# Walking an antibody across an acidic loop and a greasy floor

The target is the (S)-ureidoglycine aminohydrolase cupin domain-containing protein from Pseudomonadota, and the binder is an antibody Fv, with a heavy chain (H:) and a light chain (L:). Structures and binding verdicts alike were computed; nothing here was measured.

The site posed a mixed chemical problem. One part was a loop, from Glu13 to Ile22, rich in leucine and proline but carrying the acidic Asp18 and many exposed backbone groups. Beside it lay strands offering a greasy patch (Met26, Phe44, Leu52, Phe97) with Tyr54 at hand and charges nearby: Asp55, Glu57, Lys94 and Arg111. A binder had to bury the greasy surface, satisfy the backbone and balance the charges.

Target sequence: MTIQKFADVTTAELPSLDLPGIDALMKDFATQGTSGAPITFGMFRMSSGEPLAYDYEFDEYKLVLEGEIDVKDESGTTTTFTTGDVIQFAKGDKVVFSSASTGLAFYVAQR

Starting binder, the first parent: VH: EVQLVESGGGLVQPGGSLRLSCAASGYTFTSYGMHWVRQAPGKGLEWVARVEPSSGSTSYNQKFKGRFTLSVDNSKNTAYLQMNSLRAEDTAVYYCARGVHDWWGQGTLVTVSS VL: DIQMTQSPSSLSASVGDRVTITCRSSQSVSAGSMFHQLHWYQQKPGKAPKLLIYTIKYLLSGVPSRFSGSGSGTDFTLTISSLQPEDFATYFCSQEYDGISTFGQGTKVEIK

A model of the two together, with the target as the first chain:
Amino acid sequence: MTIQKFADVTTAELPSLDLPGIDALMKDFATQGTSGAPITFGMFRMSSGEPLAYDYEFDEYKLVLEGEIDVKDESGTTTTFTTGDVIQFAKGDKVVFSSASTGLAFYVAQR
Amino acid sequence: EVQLVESGGGLVQPGGSLRLSCAASGYTFTSYGMHWVRQAPGKGLEWVARVEPSSGSTSYNQKFKGRFTLSVDNSKNTAYLQMNSLRAEDTAVYYCARGVHDWWGQGTLVTVSS
Amino acid sequence: DIQMTQSPSSLSASVGDRVTITCRSSQSVSAGSMFHQLHWYQQKPGKAPKLLIYTIKYLLSGVPSRFSGSGSGTDFTLTISSLQPEDFATYFCSQEYDGISTFGQGTKVEIK
């Protein structure tokens, strides 16, 4: 296994999810591991607009690098995550992402 | 109020060229991809190409690669479809549509006929 | 290269009927992945298409609740629970995969 560098991921241009009224950008940068235990990392930006509903079918962590990301769970509780905060998502979680302004996160997911 | 306005359609002879424009307003142009989709008379929808305005990155239906070029001018909030080496089967209404096609223009007719 | 096949190609129904249109993809759509998107559109004669449902099951704002979407893998369904006169139209599905969009051939719904 060779150490690899993925340069400048925090400033990379991210493609839009292209969803109606939703201002969200995301890119998977790399996937490694076997088909039974893959791991993917990428970048996600959530900005103000319509909220983004998402049904997790895998485990994931997001680390907020700048700004703020709001996450509403199935109970209706919204938690705001800011720079330095980590968000844990488990397979089966149903969440809604939003932001009052914009927030950028690095993520690692089992997929 | 989002608006997408296509222009540049018309009659052209086989082998000719035409440039279509899609002028966008009412939203942040660089926040959504821009697509071209065409519909031949009496037929279904056919995706042509997509451009990501923020990066200029493009994807094309393989059927049109090499003949059609999609670009953007972000200072004018406008996407362009340059169509070259046109054929009779390219006759269609050409729509621009943003994102997952949640907003469509009115379409512009391209007729390729001798 | 993904192919999308709709069934039926056309149908006739009465106001109040439940209508079901299916869309089959030649390649599996990963559930829960935002990179693989399946969408449904309505097109009335002489008009541009309108998005009804995005990402399999989410209704666009302003779309009546009689429309619903479901499915997974390669098989997807648009349902109109109680057909209305304004639902006379052609319906298309689409899939986006790896930056490429593909439309189904369409299903024409005629009101008796």

Residues are numbered sequentially along each chain, not by an antibody scheme. In the starting model, H:Arg50 formed a salt bridge with the target's Asp18, while H:Glu52 placed a like charge near it. L:Lys57 paired with the target's Asp55. Each mutant below was compared with the parent, the best design up to that point.

## 1. Isoleucine in place of L:Tyr54

Computed against the parent, isoleucine in place of L:Tyr54 came out negative for binding. This light-chain framework residue had rested its ring on the target's Pro20. The model could not settle on a position for the isoleucine, so no dependable contact replaced the old one. Losing that contact probably contributed, though isoleucine is greasy enough to suit a proline. The parent was kept.

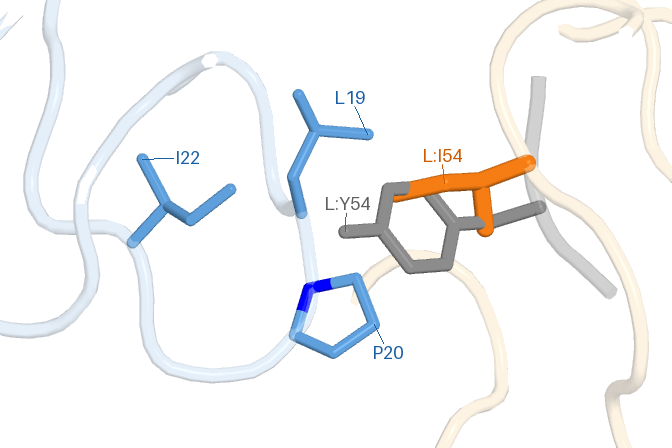
Isoleucine in place of L:Tyr54, with the old side chain in gray, the new one in orange and the target's Leu19, Pro20 and Ile22 in blue. In every panel, a dashed line is a polar contact in that particular model; the text goes by what most predictions agree on, which may be fewer bonds.

## 2. Serine in place of H:Val100

With serine in place of H:Val100, binding to the target was predicted to be about the same as for the parent. This residue sits in the third heavy-chain CDR. The valine had touched the target's Asp18, Leu19 and Pro20, and its backbone had hydrogen-bonded to the backbone of Asp18. The small, polar serine kept only the contact with Leu19, and H:Tyr32 lost its hydrogen bond to the backbone of Gly21. The contacts do not explain why so much loss cost so little. The parent stayed.

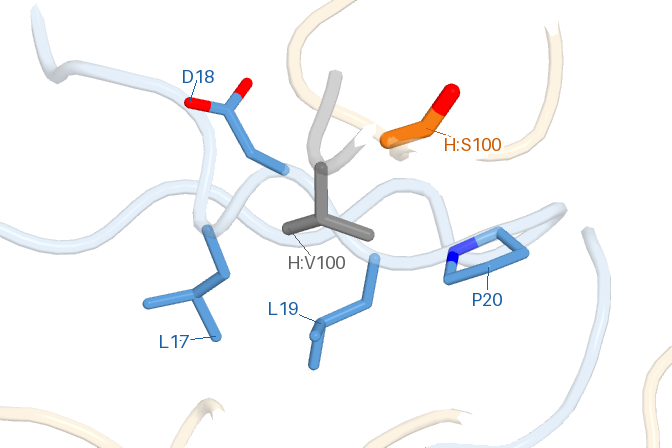
Serine in place of H:Val100, with the target's Leu17, Asp18, Leu19 and Pro20.

## 3. Alanine in place of H:Ser31 and phenylalanine in place of H:Tyr32

Assuming the binder acquired both swaps, in the first heavy-chain CDR, its complex with the target was predicted to be as stable as before. Residue 31 bonded to the target's Ser16 through its own backbone, and alanine kept that bond. At residue 32, phenylalanine has no hydroxyl, so the tyrosine's hydrogen bond to the backbone of Gly21 gave way to packing against Gly21 and Ile22. That exchange of polar for greasy contact may have evened out. Neither swap was carried forward.

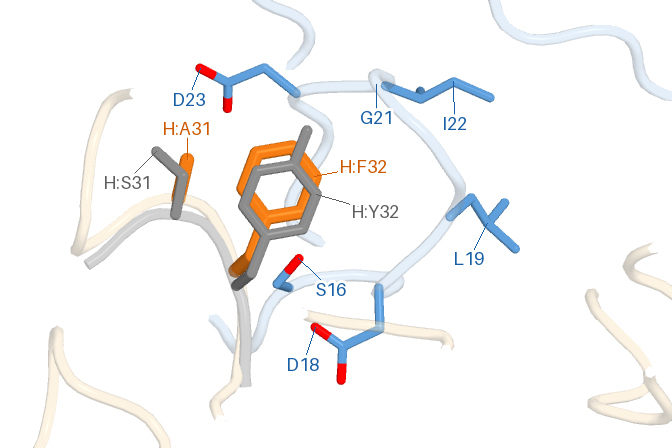
Alanine in place of H:Ser31 and phenylalanine in place of H:Tyr32, with the target's Ser16, Asp18, Leu19, Gly21, Ile22 and Asp23.

## 4. Tryptophan in place of L:Tyr54

Tryptophan in place of L:Tyr54: binding was predicted to deteriorate versus the parent. The tyrosine's contact with the target's Pro20 was again the one at stake. Tryptophan is aromatic too, but larger, and the model found no settled position for it. Its extra bulk may have been hard to accommodate here. The parent was unchanged.

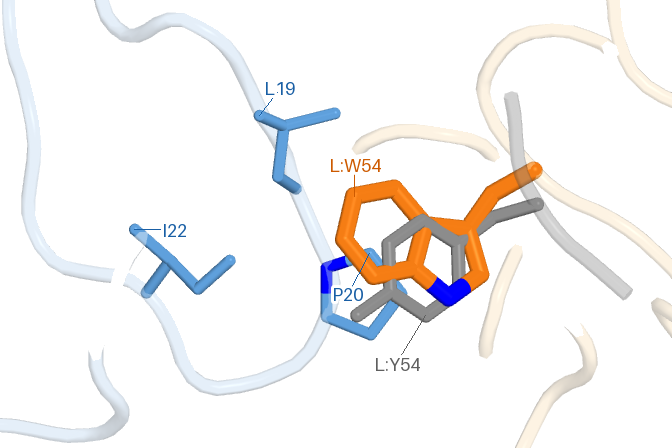
Tryptophan in place of L:Tyr54, with the target's Leu19, Pro20 and Ile22.

## 5. Lysine in place of H:Val100 and leucine in place of L:Gly32

The computed comparison of this double mutant with the parent was negative for binding. H:Val100 had its contacts with the target's Asp18, Leu19 and Pro20; L:Gly32, in the first light-chain CDR, had no steady contact. Neither new side chain took a settled position. Lysine's positive charge could in principle have paired with Asp18, but no such pairing appeared. Since the swaps came together, the loss cannot be assigned to either one. Both were dropped.

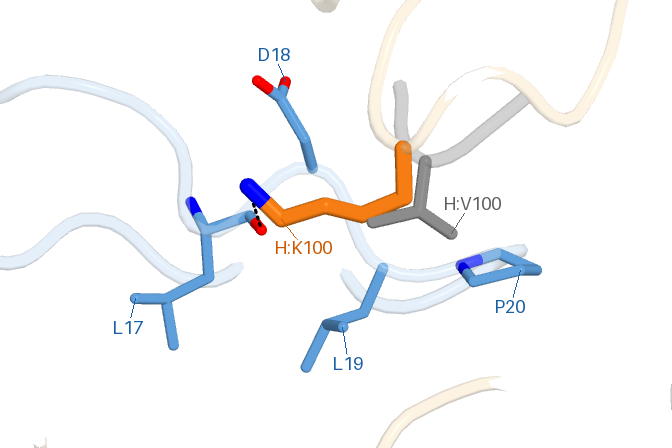
Lysine in place of H:Val100, with the target's Leu17, Asp18, Leu19 and Pro20.

## 6. Arginine in place of L:Phe35

With arginine in place of L:Phe35, binding to the target was predicted to be far stronger than for the parent. In the first light-chain CDR, the phenylalanine had only packed against the target's Met26. The arginine side chain hydrogen-bonded to the backbone of Pro15, Ser16 and Met26, and also lay against Pro15, Leu17 and Met26. Its neighbor L:Met34 gained contacts with Leu17 and Phe44. A long side chain that is both polar and partly greasy probably suited this mixed surface better than a plain ring. The swap was carried forward, making this mutant the new parent.

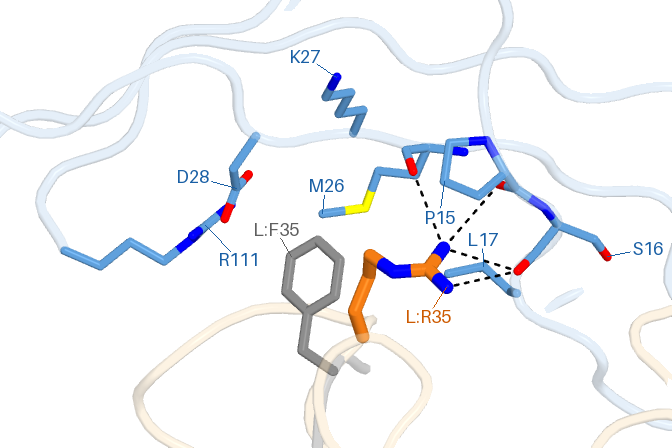
Arginine in place of L:Phe35, with the target's Pro15, Ser16, Leu17, Met26, Lys27, Asp28 and Arg111.

## 7. Threonine in place of L:Tyr54

Assuming the binder acquired threonine in place of L:Tyr54, its complex with the target was predicted to be as stable as before. Small as it is, threonine still touched the target's Pro20. Nearby, L:Ser30 gained contact with Glu57, L:Ser33 with Arg111 and L:Thr55 with Leu19. Keeping the proline contact may be why the loss of the ring was tolerated. The parent, with tyrosine here, was retained.

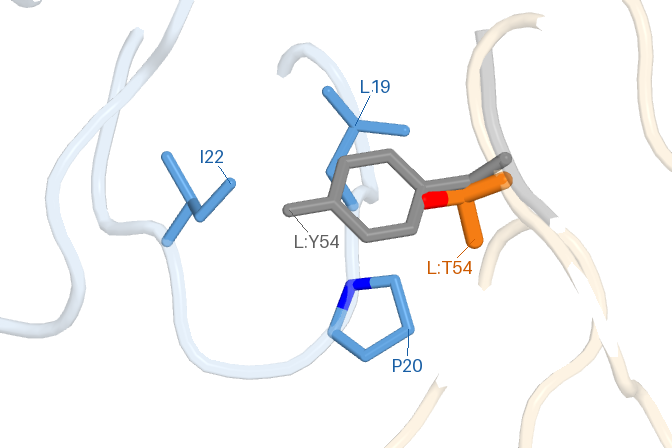
Threonine in place of L:Tyr54, with the target's Leu19, Pro20 and Ile22.

## 8. Phenylalanine in place of L:Met34

Phenylalanine in place of L:Met34: binding was predicted to deteriorate severely versus the parent. In the first light-chain CDR, the methionine had filled the greasy patch, touching the target's Leu17, Met26, Phe44, Leu52, Tyr54 and Phe97. Phenylalanine lost Phe44 and Phe97. Next door, L:Arg35 lost its hydrogen bonds to the backbone of Pro15 and Met26. A rigid ring probably fitted this pocket less well than methionine's flexible chain. The parent kept its methionine.

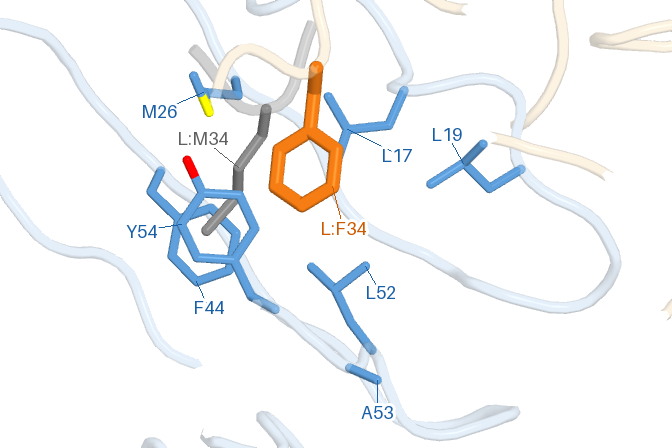
Phenylalanine in place of L:Met34, with the target's Leu17, Leu19, Met26, Phe44, Leu52, Ala53 and Tyr54.

## 9. Isoleucine in place of H:Gly33

Isoleucine in place of H:Gly33, computed against the parent, was negative for binding. This glycine, in the first heavy-chain CDR, had used its backbone to hydrogen-bond to the target's Asp18. The isoleucine packed on Asp18 instead, and the backbone bond was gone. A greasy side chain is likely a poor exchange for a hydrogen bond to an acid. The glycine remained.

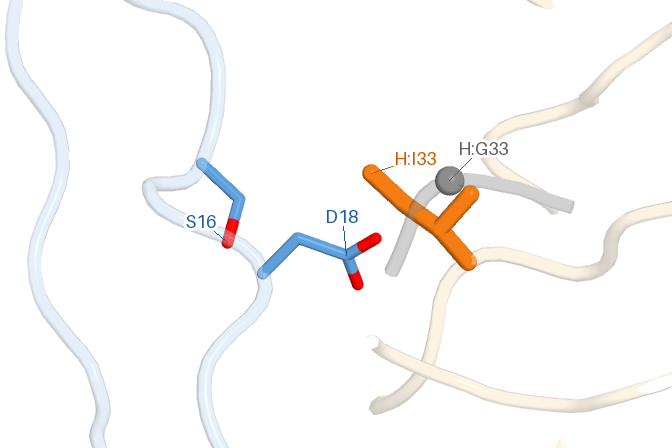
Isoleucine in place of H:Gly33, with the target's Ser16 and Asp18.

## 10. Valine in place of L:Ser33

With valine in place of L:Ser33, binding to the target was predicted to be weaker than for the parent. The serine, in the first light-chain CDR, had made only glancing contact with the target's Met26, Asp28, Tyr54 and Arg111. Valine's contact was just as faint and no longer reached Met26, while L:Arg35 lost its hydrogen bond to that residue's backbone. Trading a hydroxyl for a greasy side chain beside charged residues may also have hurt. The parent was kept.

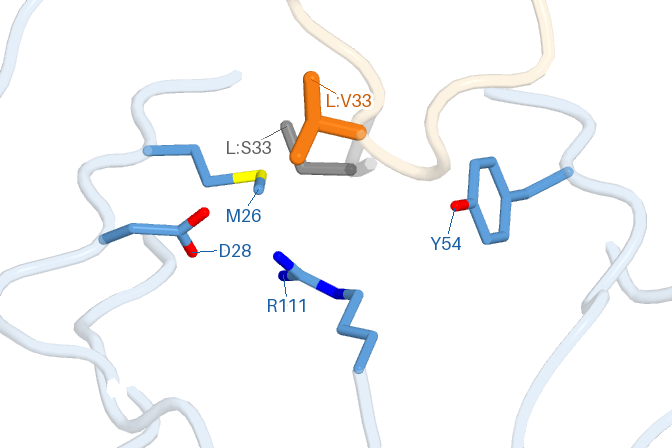
Valine in place of L:Ser33, with the target's Met26, Asp28, Tyr54 and Arg111.

## 11. Valine in place of L:Met34

Assuming the binder acquired valine in place of L:Met34, its complex with the target was predicted to be far less stable. The methionine's broad contact with Leu17, Met26, Phe44, Leu52, Tyr54 and Phe97 was at stake. Valine is greasy but shorter, and the model gave it no settled position. It was probably too small to fill the same space. The methionine stayed.

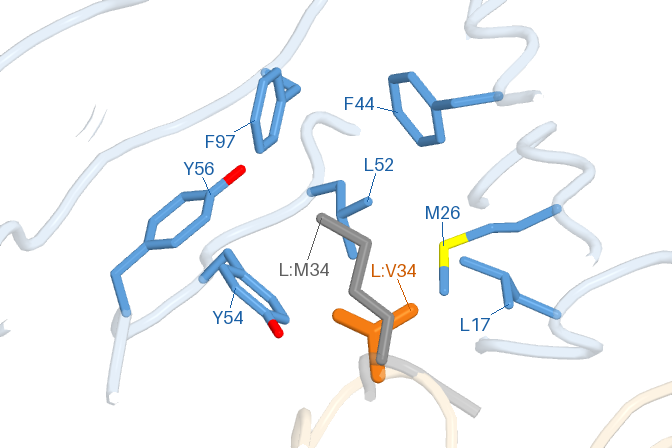
Valine in place of L:Met34, with the target's Leu17, Met26, Phe44, Leu52, Tyr54, Tyr56 and Phe97.

## 12. Threonine in place of L:Ser30 and phenylalanine in place of L:Tyr54

Threonine in place of L:Ser30 and phenylalanine in place of L:Tyr54: together, they were predicted to improve binding over the parent. In the first light-chain CDR, the serine had only grazed the target's Glu57; threonine hydrogen-bonded to it and packed against it. At residue 54, phenylalanine kept the contact with Pro20 without the hydroxyl. The new bond to Glu57 is a plausible source of the gain, but the swaps were not tested apart. Both were carried forward into a new parent.

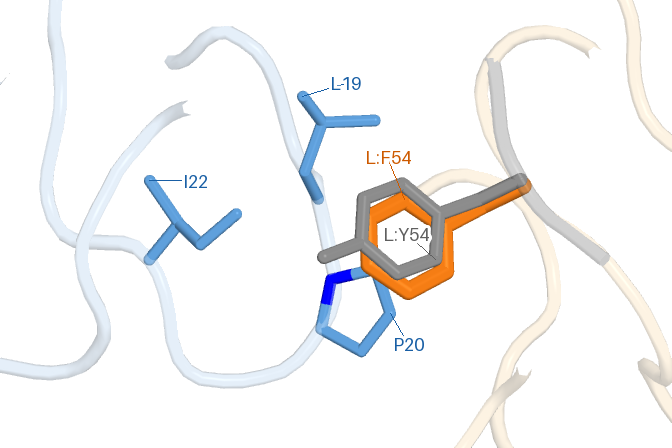
Phenylalanine in place of L:Tyr54, with the target's Leu19, Pro20 and Ile22.

## 13. Arginine in place of L:Glu96

The computed comparison of arginine in place of L:Glu96 with the parent was strongly negative for binding. The glutamate, in the third light-chain CDR, had no steady contact with the target. The arginine formed a salt bridge with Asp18 and hydrogen-bonded to the backbone of Ser16 and Leu17. Yet L:Arg35 lost its bonds to the backbone of Pro15 and Ser16, and L:Thr30 lost its bond to Glu57. The new contacts probably came at the expense of better ones. The glutamate was retained.

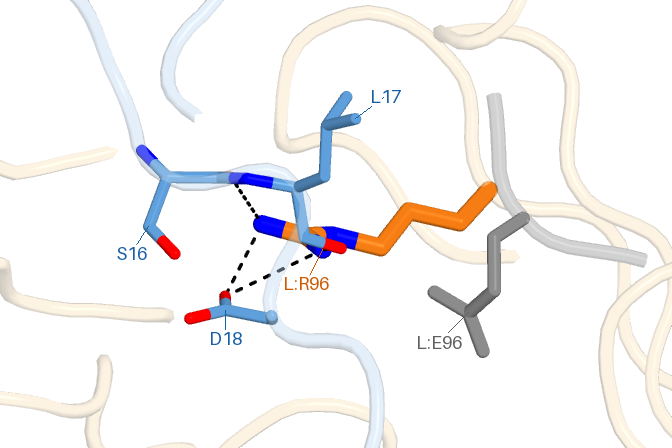
Arginine in place of L:Glu96, with the target's Ser16, Leu17 and Asp18.

## 14. Phenylalanine in place of L:Met34, in the newer parent

With phenylalanine in place of L:Met34, now alongside L:Thr30 and L:Phe54, binding to the target was predicted to be far weaker than for the parent. Contacts with Phe44 and Phe97 disappeared again, and L:Arg35 lost its hydrogen bonds to the backbone of Pro15 and Ser16. The poorer fit of the ring in the greasy patch remains the likeliest reason. The parent was unchanged.

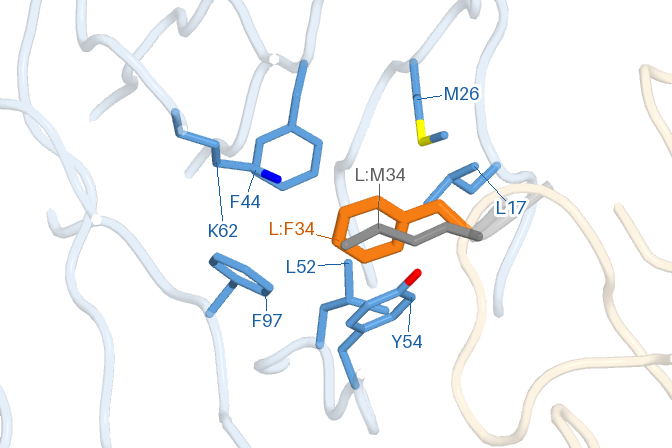
Phenylalanine in place of L:Met34 in the newer parent, with the target's Leu17, Met26, Phe44, Leu52, Tyr54, Lys62 and Phe97.

## 15. Phenylalanine in place of L:Met34 and arginine in place of L:Glu96

Assuming the binder acquired both swaps, its complex with the target was predicted to be far less stable. The phenylalanine touched only Leu17. The arginine again paired with Asp18, but L:Arg35 lost its grip on Pro15 and L:Thr30 its bond to Glu57. Each swap alone had been strongly unfavorable in this same parent, and a salt bridge evidently did not rescue the pair. Neither was kept.

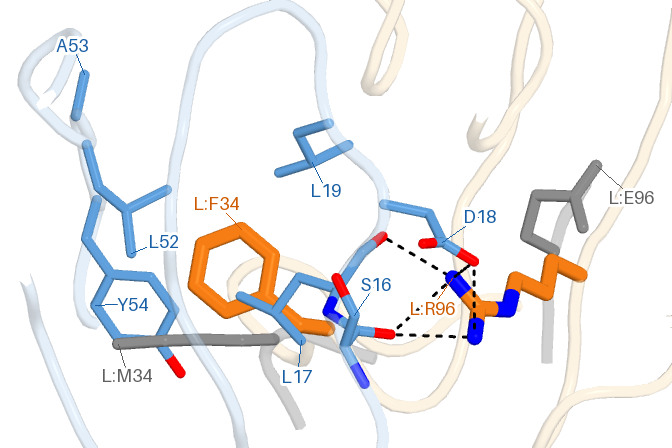
Phenylalanine in place of L:Met34 and arginine in place of L:Glu96, with the target's Ser16, Leu17, Asp18, Leu19, Leu52, Ala53 and Tyr54.

## 16. Valine in place of L:Arg35

Valine in place of L:Arg35: binding was predicted to deteriorate severely versus the parent. The arginine's hydrogen bonds to the backbone of Pro15, Ser16 and Met26 all went, leaving valine in contact with Met26 alone. L:Thr30 also lost its bond to Glu57. Valine can neither make side-chain hydrogen bonds nor reach as far, which probably accounts for much of the loss. The arginine stayed.

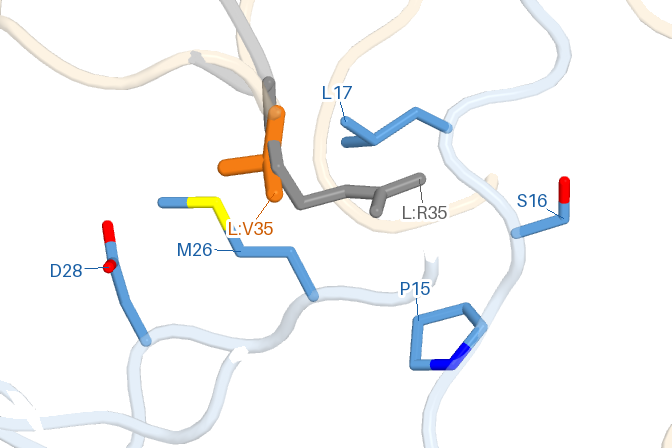
Valine in place of L:Arg35, with the target's Pro15, Ser16, Leu17, Met26 and Asp28.

## 17. Threonine in place of L:Gly99

Threonine in place of L:Gly99, computed against the parent, was positive for binding. This residue, in the third light-chain CDR, had no steady contact with the target before or after. The changes appeared on the heavy chain: H:Ser31 gained a backbone hydrogen bond to Ser16, H:His35 a hydrogen bond to Asp18, and H:Arg50 one to the backbone of Ser16. The contacts do not show how the swap led to these. It was carried forward.

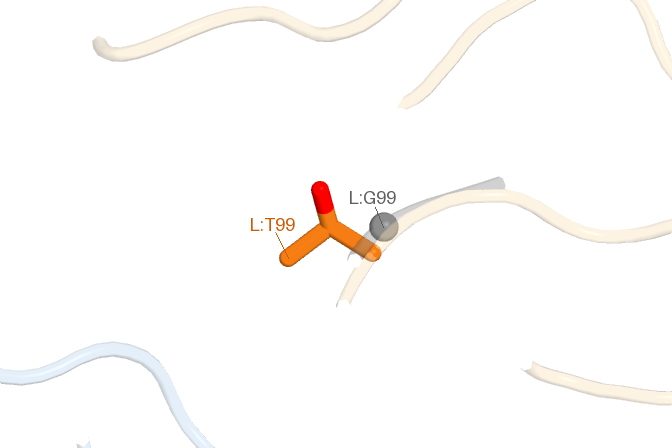
Threonine in place of L:Gly99, which has no target residue close enough to be drawn.

## The best design

This last mutant was the overall best, predicted to bind far better than the start. It carried four swaps, all in the light chain: threonine at 30, arginine at 35, phenylalanine at 54 and threonine at 99.

Final binder: VH: EVQLVESGGGLVQPGGSLRLSCAASGYTFTSYGMHWVRQAPGKGLEWVARVEPSSGSTSYNQKFKGRFTLSVDNSKNTAYLQMNSLRAEDTAVYYCARGVHDWWGQGTLVTVSS VL: DIQMTQSPSSLSASVGDRVTITCRSSQSVTAGSMRHQLHWYQQKPGKAPKLLIFTIKYLLSGVPSRFSGSGSGTDFTLTISSLQPEDFATYFCSQEYDTISTFGQGTKVEIK

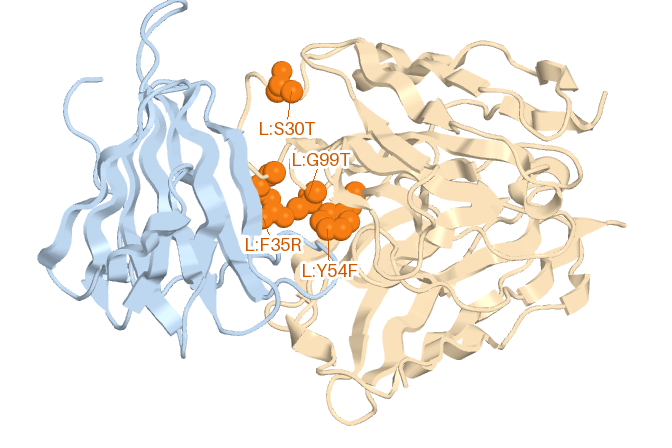
The whole final complex, with the target in pale blue, the binder in pale orange and the side chains that differ from the start as orange spheres.

## What this target wants from a binder

The predictions favor a light chain that fills the greasy patch and holds the loop's backbone at once. L:34 wanted methionine, long and flexible; phenylalanine and valine were both far worse. L:35 wanted arginine, whose side chain could reach the backbone of Pro15, Ser16 and Met26; phenylalanine and valine fell far short.

At L:54, contact with Pro20 mattered more than any one side chain. Tyrosine, threonine and phenylalanine all kept it, whereas isoleucine and tryptophan lost their settled positions and ranked worse. Phenylalanine's own merit is uncertain because it arrived with threonine at L:30, where a hydroxyl able to bond to Glu57 looked useful.

Around Asp18, the heavy chain was predicted to do best with a bare glycine at H:33 and its backbone bond. H:Arg50 supplied a salt bridge there throughout, though it was never varied. Adding a second positive charge from L:96 was strongly unfavorable, so a new salt bridge is no gain if it disturbs L:Arg35. A greasy valine at L:33 was also best avoided.

Some positions were forgiving or unclear. Serine at H:100 changed little, and so did the paired swaps at H:31 and H:32. Lysine at H:100 was tried only alongside leucine at L:32, so its share of that loss is unknown. Threonine at L:99 helped without touching the target, a reminder that contacts alone do not explain every prediction.